The target is a CoA-binding protein from a Candidatus Bathyarchaeota archaeon.

Target sequence: MLKLNQNNLEEILTTCKTVAIVGVSRNPSKDSYRVAEYLKKQAFYIVPINPFVDEVLGEKSYGSLLDIPAEVQETIKIVDVFRPSDDVPSIVEQGIQLKKLHGVLKVVWMQLGIVNEQAAEKARNAGLTVVMDKCMMQEHQHLFGSQ

Starting nanobody, numbered sequentially along the chain: QVQLQESGGGLVQAGGSLTLSCAVSGLTPSISYLGWFRQAPGKEREFVAAIEISNGNLYYTDSVKGRFTISRDNAKNTVFLQMNSLKPEDTAVYYCAAIGFERNEDTGGTERKRYWGQGTQVTVSS

Predicted starting complex, target first:
Amino acid sequence: MLKLNQNNLEEILTTCKTVAIVGVSRNPSKDSYRVAEYLKKQAFYIVPINPFVDEVLGEKSYGSLLDIPAEVQETIKIVDVFRPSDDVPSIVEQGIQLKKLHGVLKVVWMQLGIVNEQAAEKARNAGLTVVMDKCMMQEHQHLFGSQ
Amino acid sequence: QVQLQESGGGLVQAGGSLTLSCAVSGLTPSISYLGWFRQAPGKEREFVAAIEISNGNLYYTDSVKGRFTISRDNAKNTVFLQMNSLKPEDTAVYYCAAIGFERNEDTGGTERKRYWGQGTQVTVSS
């Protein structure tokens, strides 16, 4: 199992600026919204994935990763997951398809409390870096927060 | 083309239970989700629960997690919402819903299409 260190996370967060956020809520009180809002303010381009809402933070929401237009799909570097651990395998399958189609997806990121070792191993075997049980906002603030 | 018929609404006391049913016909390959939305007086229609047809993944809005269970009988094309531990704030018209995604040539992506039943009233008295 590859150990993730501060340099690995720093490289991911500086070079991978287009993020599909799976399970993002449009409710400002939810962690998924607050993380998406933070990332957008930090110059990430966010692509919301929520089948049940049309828009999050002024960005069109798509039904799934594969429902995103191909020209946007080919820019996605991170799949950021706010879904229960048991839903992760189907999301990883779609992420692997994105990588096969376009060759640009680098990371599957599972937010705090979301862990699926079998899905993670499948993603790693397909050449993806996996981050589990970490908040992108918190890690970004830790690495790049000053002042 | 897709047709949705709800049943099972009614009046129930707080803490009680109800099961809603939705008979589904005319599903097309573009239909990806079956589920339930609700609309309380003066509020927008809001998502409650859904099943993703292709993989069986379940989705719930936070306020119903642990209390409501969505399920599907594929043989009978029926979707169920088991509602337990009902609260007065669950009072609403409940709509069975089908959600599809159709290719949009202008964007190269898909367009969300929503299909609704007529609704069934659930009233939870305190």

All structures and binding effects here are computed, and confirming them would take experiments.

The first round combines L58W and Y59E in CDR2 with R114F in CDR3. In the starting design, our initial template, the L58 backbone hydrogen-bonds to target R83, Y59 lies against target F52 and R83, and R114 forms a salt bridge with target D54. Following these mutations, predicted binding is weaker, and the template stays. E59 still touches F52 and pairs with R83, but W58 makes no lasting contact and F114 only grazes the target. Binder N57 also loses target D87 and S90. No single mutation can be blamed.

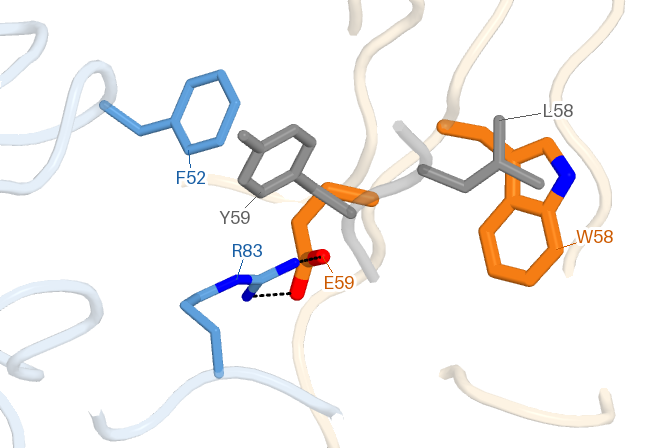
Y59E and L58W near target F52 and R83, with old side chains gray, new ones orange and target residues blue. Each close-up shows one of several predicted models, with close polar atoms joined by dashes; the text goes by what most predictions agree on, which may be fewer bonds.

Round 2 introduces I99P in CDR3, where the isoleucine packs against target F52. The bottom line is much poorer predicted binding. P99 loses steady contact, although binder F37 now reaches F52. Proline probably removes useful hydrophobic bulk and may constrain the base of the loop.

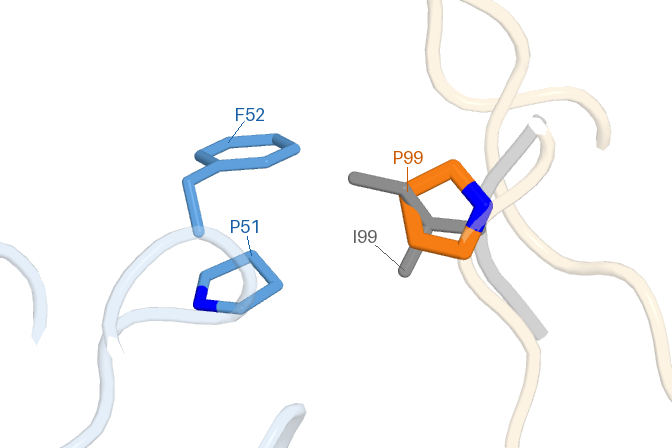
I99P with target P51 and F52.

Round 3 tests R114W alone, replacing the CDR3 arginine that pairs with target D54. The modelled grip tightens, and this variant becomes the template. W114 rests on target F52, V53 and D54 and hydrogen-bonds to D54. The indole likely suits this spot because it offers both a broad nonpolar face and an NH donor, which phenylalanine lacks. The gain comes even though binder N57 and L58 lose their contacts.

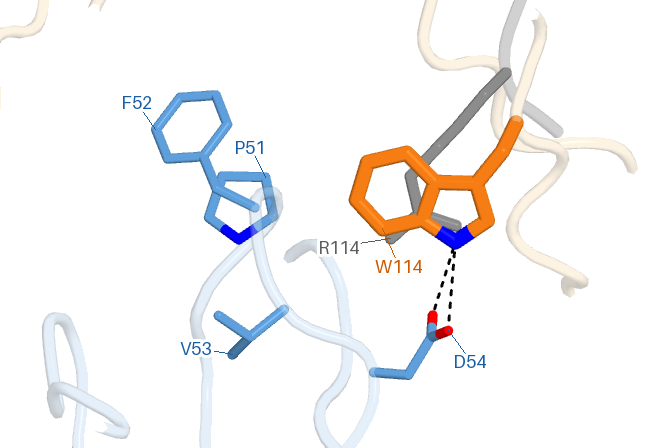
R114W with target P51, F52, V53 and D54.

Round 4 makes I31T at a CDR1 position with no stable target contact. The target is predicted to be bound about as well as by the template, which is retained. T31 makes no contact either, which may explain why the added polarity matters little.

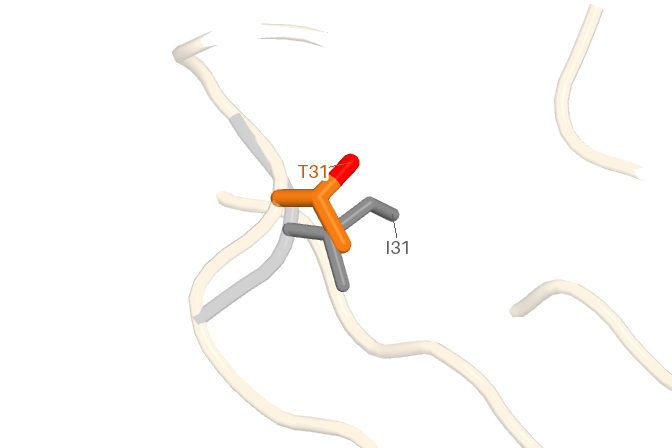
I31T, with no target residue close enough to draw.

Round 5 brings together S32T in CDR1, E52K in CDR2 and E102I in CDR3, none of whose original residues steadily touches the target. The net result is improved predicted binding, and all three enter the template. The new residues also stay off the target, so contacts do not explain the gain. Altered charge or loop conformation could contribute, but no mutation can be credited individually.

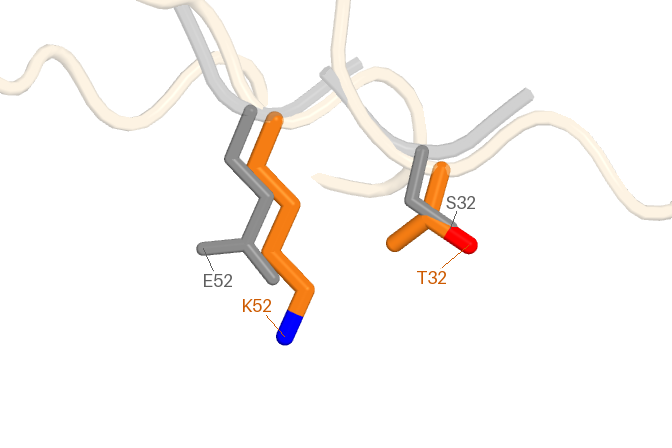
S32T and E52K, with no target residue near enough to show.

Round 6 combines Y33A in CDR1 with G109A and E111Y in CDR3. Y33 packs against target P51 and F52, G109 brushes target D67, I68 and P69, and E111 forms a salt bridge with target K60. The predicted grip loosens greatly, and no reliable binding arrangement emerges. Losing both an aromatic contact and a charge pair could account for this, though the effects cannot be separated.

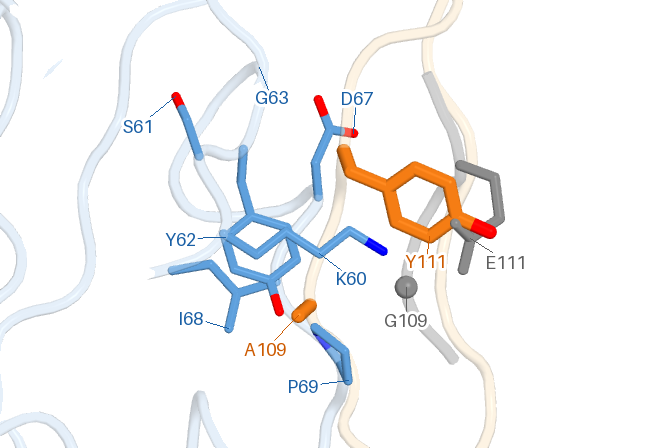
E111Y and G109A laid onto the earlier design's pose, with target K60, S61 to G63 and D67 to P69.

Round 7 changes only the CDR1 tyrosine that covers target P51 and F52, through Y33E. With this mutation, binding is expected to be far worse than the template's, and the nanobody cannot be placed with confidence. A carboxylate is probably a poor substitute for an aromatic ring against these nonpolar side chains.

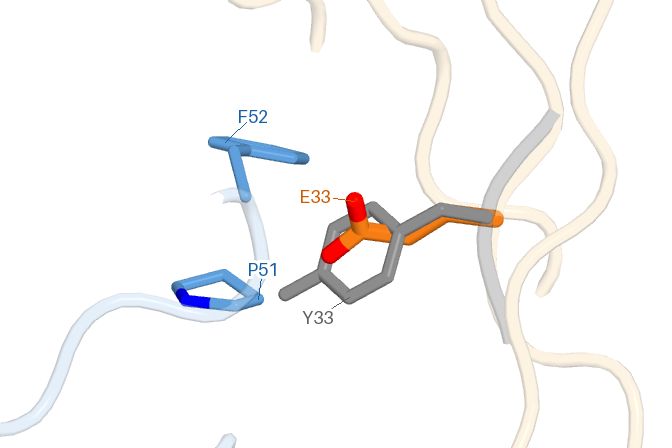
Y33E laid onto the earlier design's pose, with target P51 and F52.

Round 8 makes T110A in CDR3. The threonine packs against target D67 and hydrogen-bonds to it through both backbone and side chain. The computed result is improved binding, and A110 joins the template. Alanine keeps the packing and the backbone bond, while binder R103 gains a salt bridge with D67 and a hydrogen bond to the backbone of target L66. The smaller residue may free D67 for a charged partner.

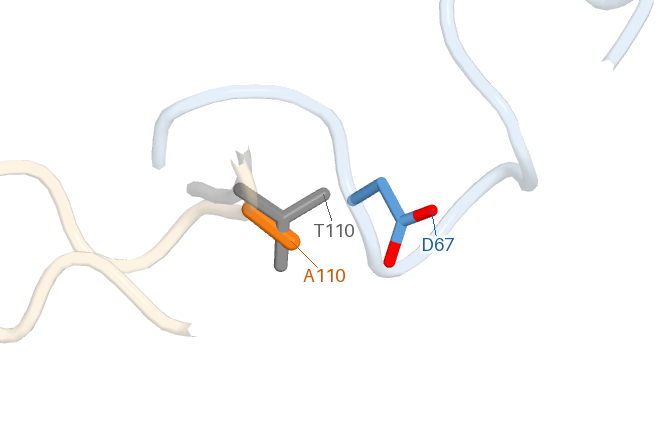
T110A with target D67.

Round 9 tests R112G in CDR3. This arginine hydrogen-bonds to the backbone of target N50, P51, V53 and S61, packs against P51 and forms a salt bridge with target D54. The modelled hold on the target loosens. G112 makes no steady contact, and binder W114 loses its packing on target F52 and its hydrogen bond to D54. The arginine seems to anchor the loop and help position the tryptophan.

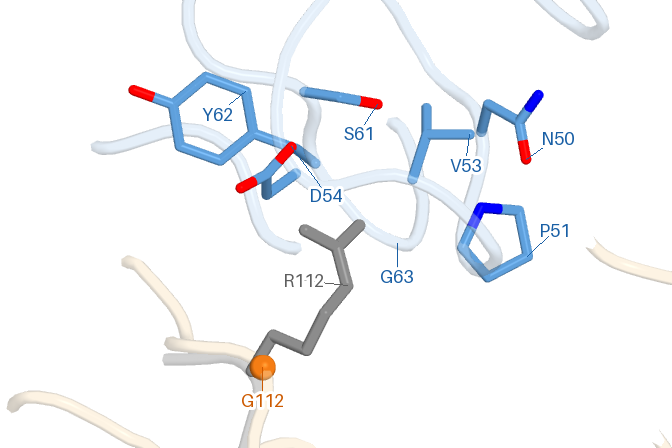
R112G with target N50, P51, V53, D54, S61, Y62 and G63.

Round 10 applies Y59F to the CDR2 tyrosine lying against target F52 and R83. Following this mutation, predicted binding is about equal to that of the template, which keeps Y59. F59 preserves both contacts, suggesting that the ring does the work and the hydroxyl adds little.

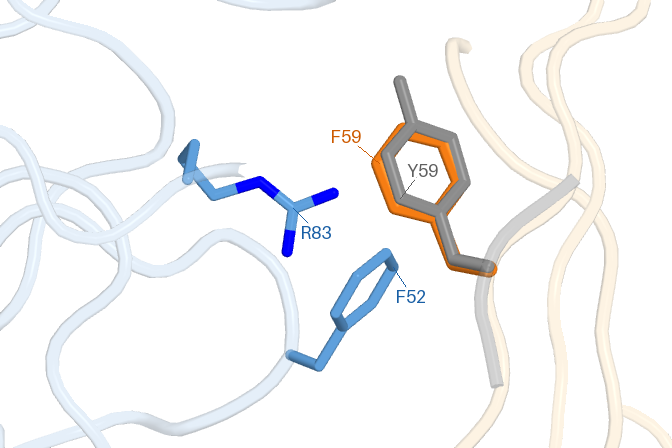
Y59F with target F52 and R83.

Round 11 joins Y33R in CDR1 to I99V and R112K in CDR3. Y33 and I99 both touch target F52, while R112 bonds to the target backbone and D54. The bottom line is far poorer predicted binding, with no dependable model of the complex. Lysine keeps the charge but probably cannot reproduce arginine's spread of hydrogen bonds. The other two mutations alter the packing around F52, so the cause is unresolved.

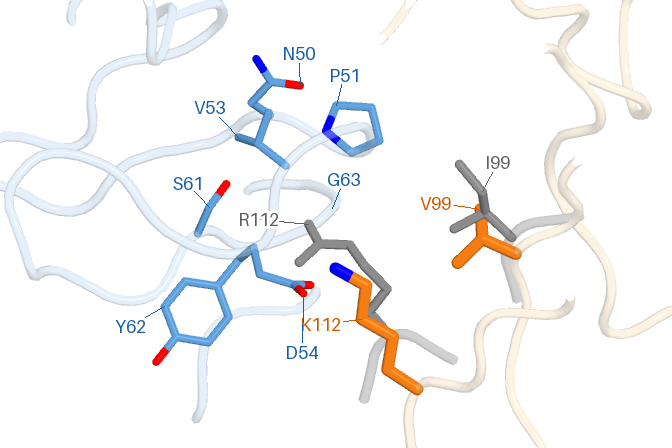
R112K and I99V laid onto the earlier design's pose, with target N50, P51, V53, D54 and S61 to G63.

Round 12 returns to the CDR3 isoleucine against target F52 with I99L. The computed grip weakens. L99 touches both F52 and target P51, but its neighbours rearrange: binder F37 leaves F52, R112 shifts its packing from P51 to target D54, and W114 stops packing on D54. Side-chain shape appears to matter here as well as hydrophobicity.

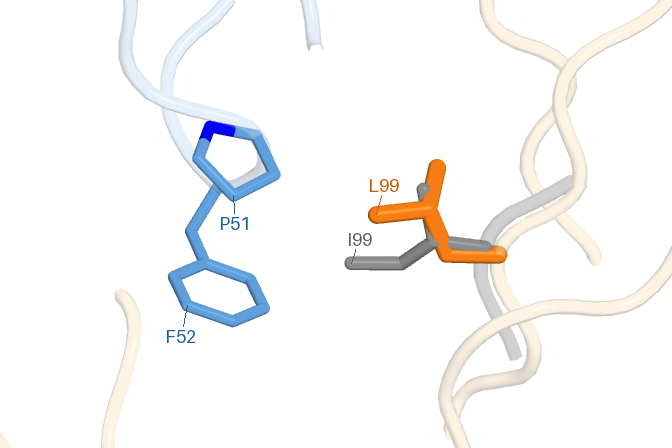
I99L with target P51 and F52.

Round 13 makes F101Q in CDR3, where the phenyl ring rests on target P51 and G63. After this mutation, the target is predicted to be bound less well than by the template. Q101 hydrogen-bonds to target D67, and binder R112 gains contact with target Y62. These additions apparently do not repay the lost ring packing.

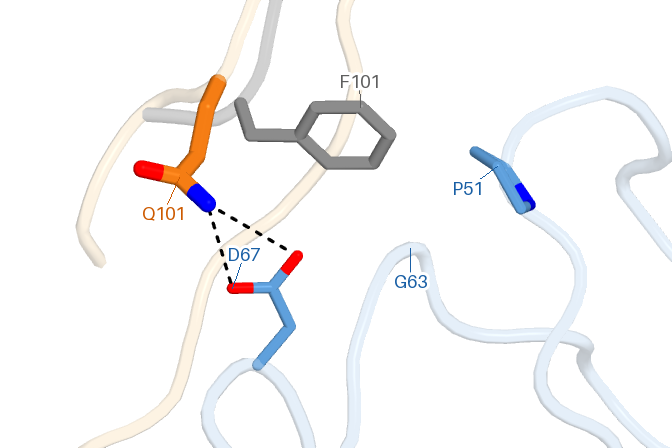
F101Q with target P51, G63 and D67.

Round 14 introduces R112Y, replacing the CDR3 arginine that links the target backbone and D54. The outcome is much poorer predicted binding, and the placement of the nanobody becomes uncertain. Tyrosine lacks the charge and the multiple donors of arginine. Since glycine costs less, the rigid ring may also fit the site badly.

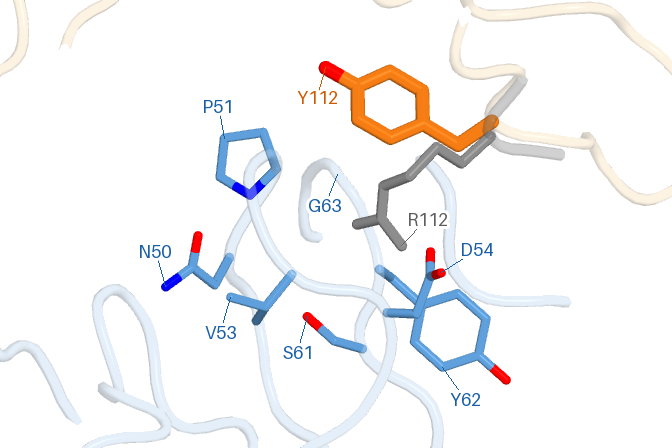
R112Y laid onto the earlier design's pose, with target N50, P51, V53, D54 and S61 to G63.

Round 15 combines A50K in CDR2 with I99L and R112I in CDR3. A50 and I99 contact target F52, and R112 supplies the polar network beside it. The predicted grip loosens sharply, leaving no trustworthy pose. I99L is already unfavorable alone. Isoleucine cannot make the arginine's side-chain bonds and lysine may crowd F52, but their shares of the loss are unknown.

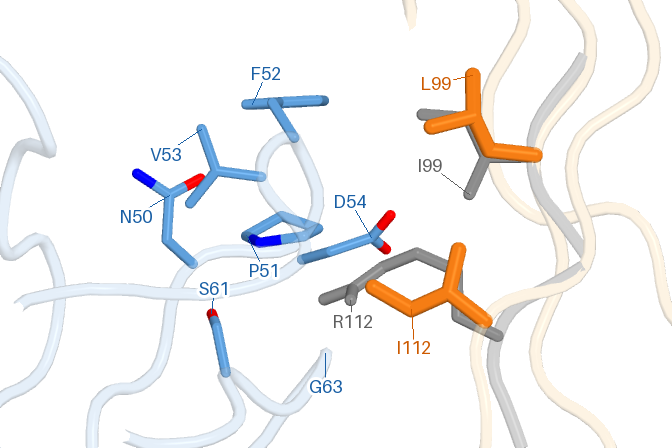
R112I and I99L laid onto the earlier design's pose, with target N50 to D54, S61 and G63.

Round 16 tries Y33V at the CDR1 contact with target P51 and F52. Following this mutation, binding is expected to fall far below the template's, and no convincing complex is obtained. Valine is nonpolar yet fails as glutamate does, which suggests that the position needs tyrosine's reach and flat ring.

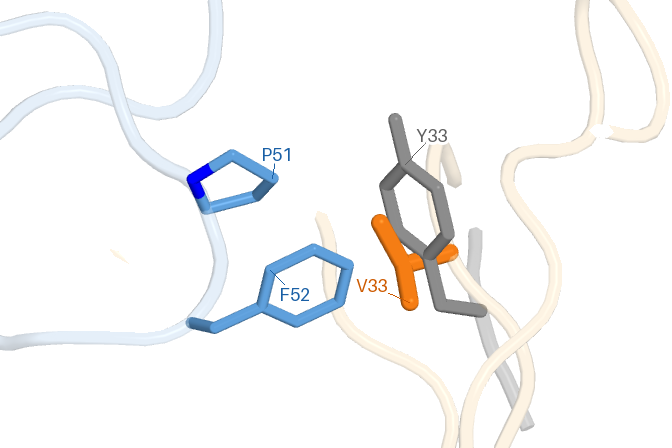
Y33V with target P51 and F52.

Round 17 places G108S, G109K and R112Y together in CDR3. The glycines skim the target between L66 and Q73, and R112 bonds to the target backbone and D54. Overall, predicted binding is far poorer, and the binding mode is undetermined. R112Y alone produces a similar loss, so the round says little about the glycines.

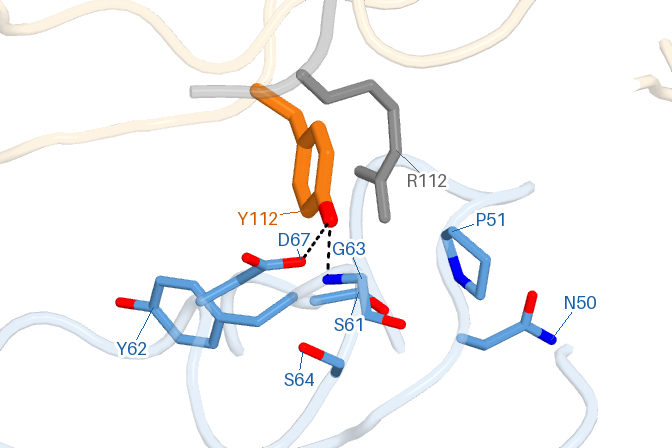
R112Y with target N50, P51, S61 to S64 and D67.

Round 18 combines Y33M in CDR1 with I99P and G108F in CDR3. Y33 and I99 pack against target F52, while G108 lightly touches the region around target A70. The modelled grip is much looser, with no well-supported orientation. I99P was very costly on an earlier template, and Y33M removes a ring that appears important, so the effect of G108F cannot be read out.

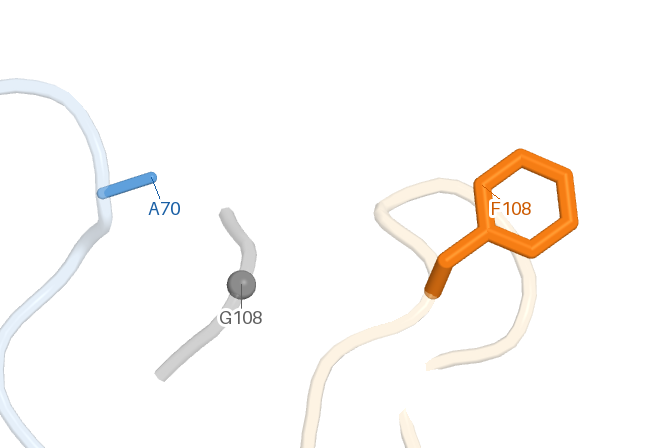
G108F laid onto the earlier design's pose, with target A70.

The best design overall is the template from round 8, carrying S32T, E52K, E102I, T110A and R114W. It is predicted to bind far better than the starting nanobody, and its interface is modelled with confidence.

Final sequence: QVQLQESGGGLVQAGGSLTLSCAVSGLTPSITYLGWFRQAPGKEREFVAAIKISNGNLYYTDSVKGRFTISRDNAKNTVFLQMNSLKPEDTAVYYCAAIGFIRNEDTGGAERKWYWGQGTQVTVSS

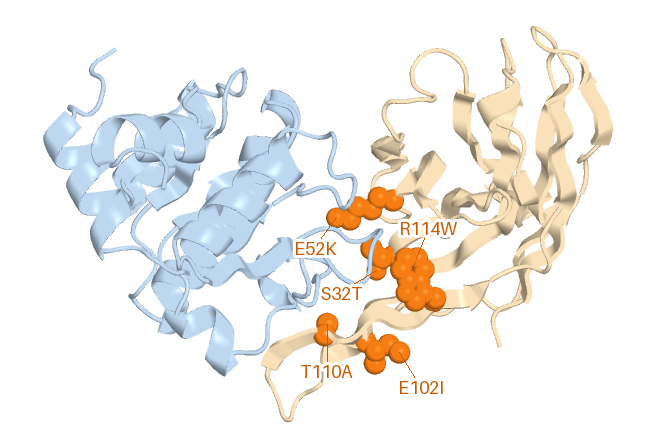
The whole final complex, with the target pale blue, the binder pale orange and side chains that differ from the start as orange spheres.

The predictions favor a binder that surrounds target P51 and F52 with closely fitted nonpolar side chains. These are tyrosine at binder position 33, isoleucine at 99, phenylalanine at 101 and either tyrosine or phenylalanine at 59, supported by F37, F47 and A50. Beside this patch, they favor arginine at 112 to engage the target backbone and D54, and tryptophan at 114 to combine packing with a hydrogen bond. A small residue at 110 is preferred, apparently letting binder R103 pair with target D67. Binder E44, D62 and E111 form salt bridges with target R26, K30 and K60, respectively, although none is tested alone.

The predictions argue against small or charged residues at binder position 33, proline or even leucine at 99, glutamine in place of the ring at 101, and replacement of R112. Around P51 and F52, a new contact is not expected to help if it costs the packing already there.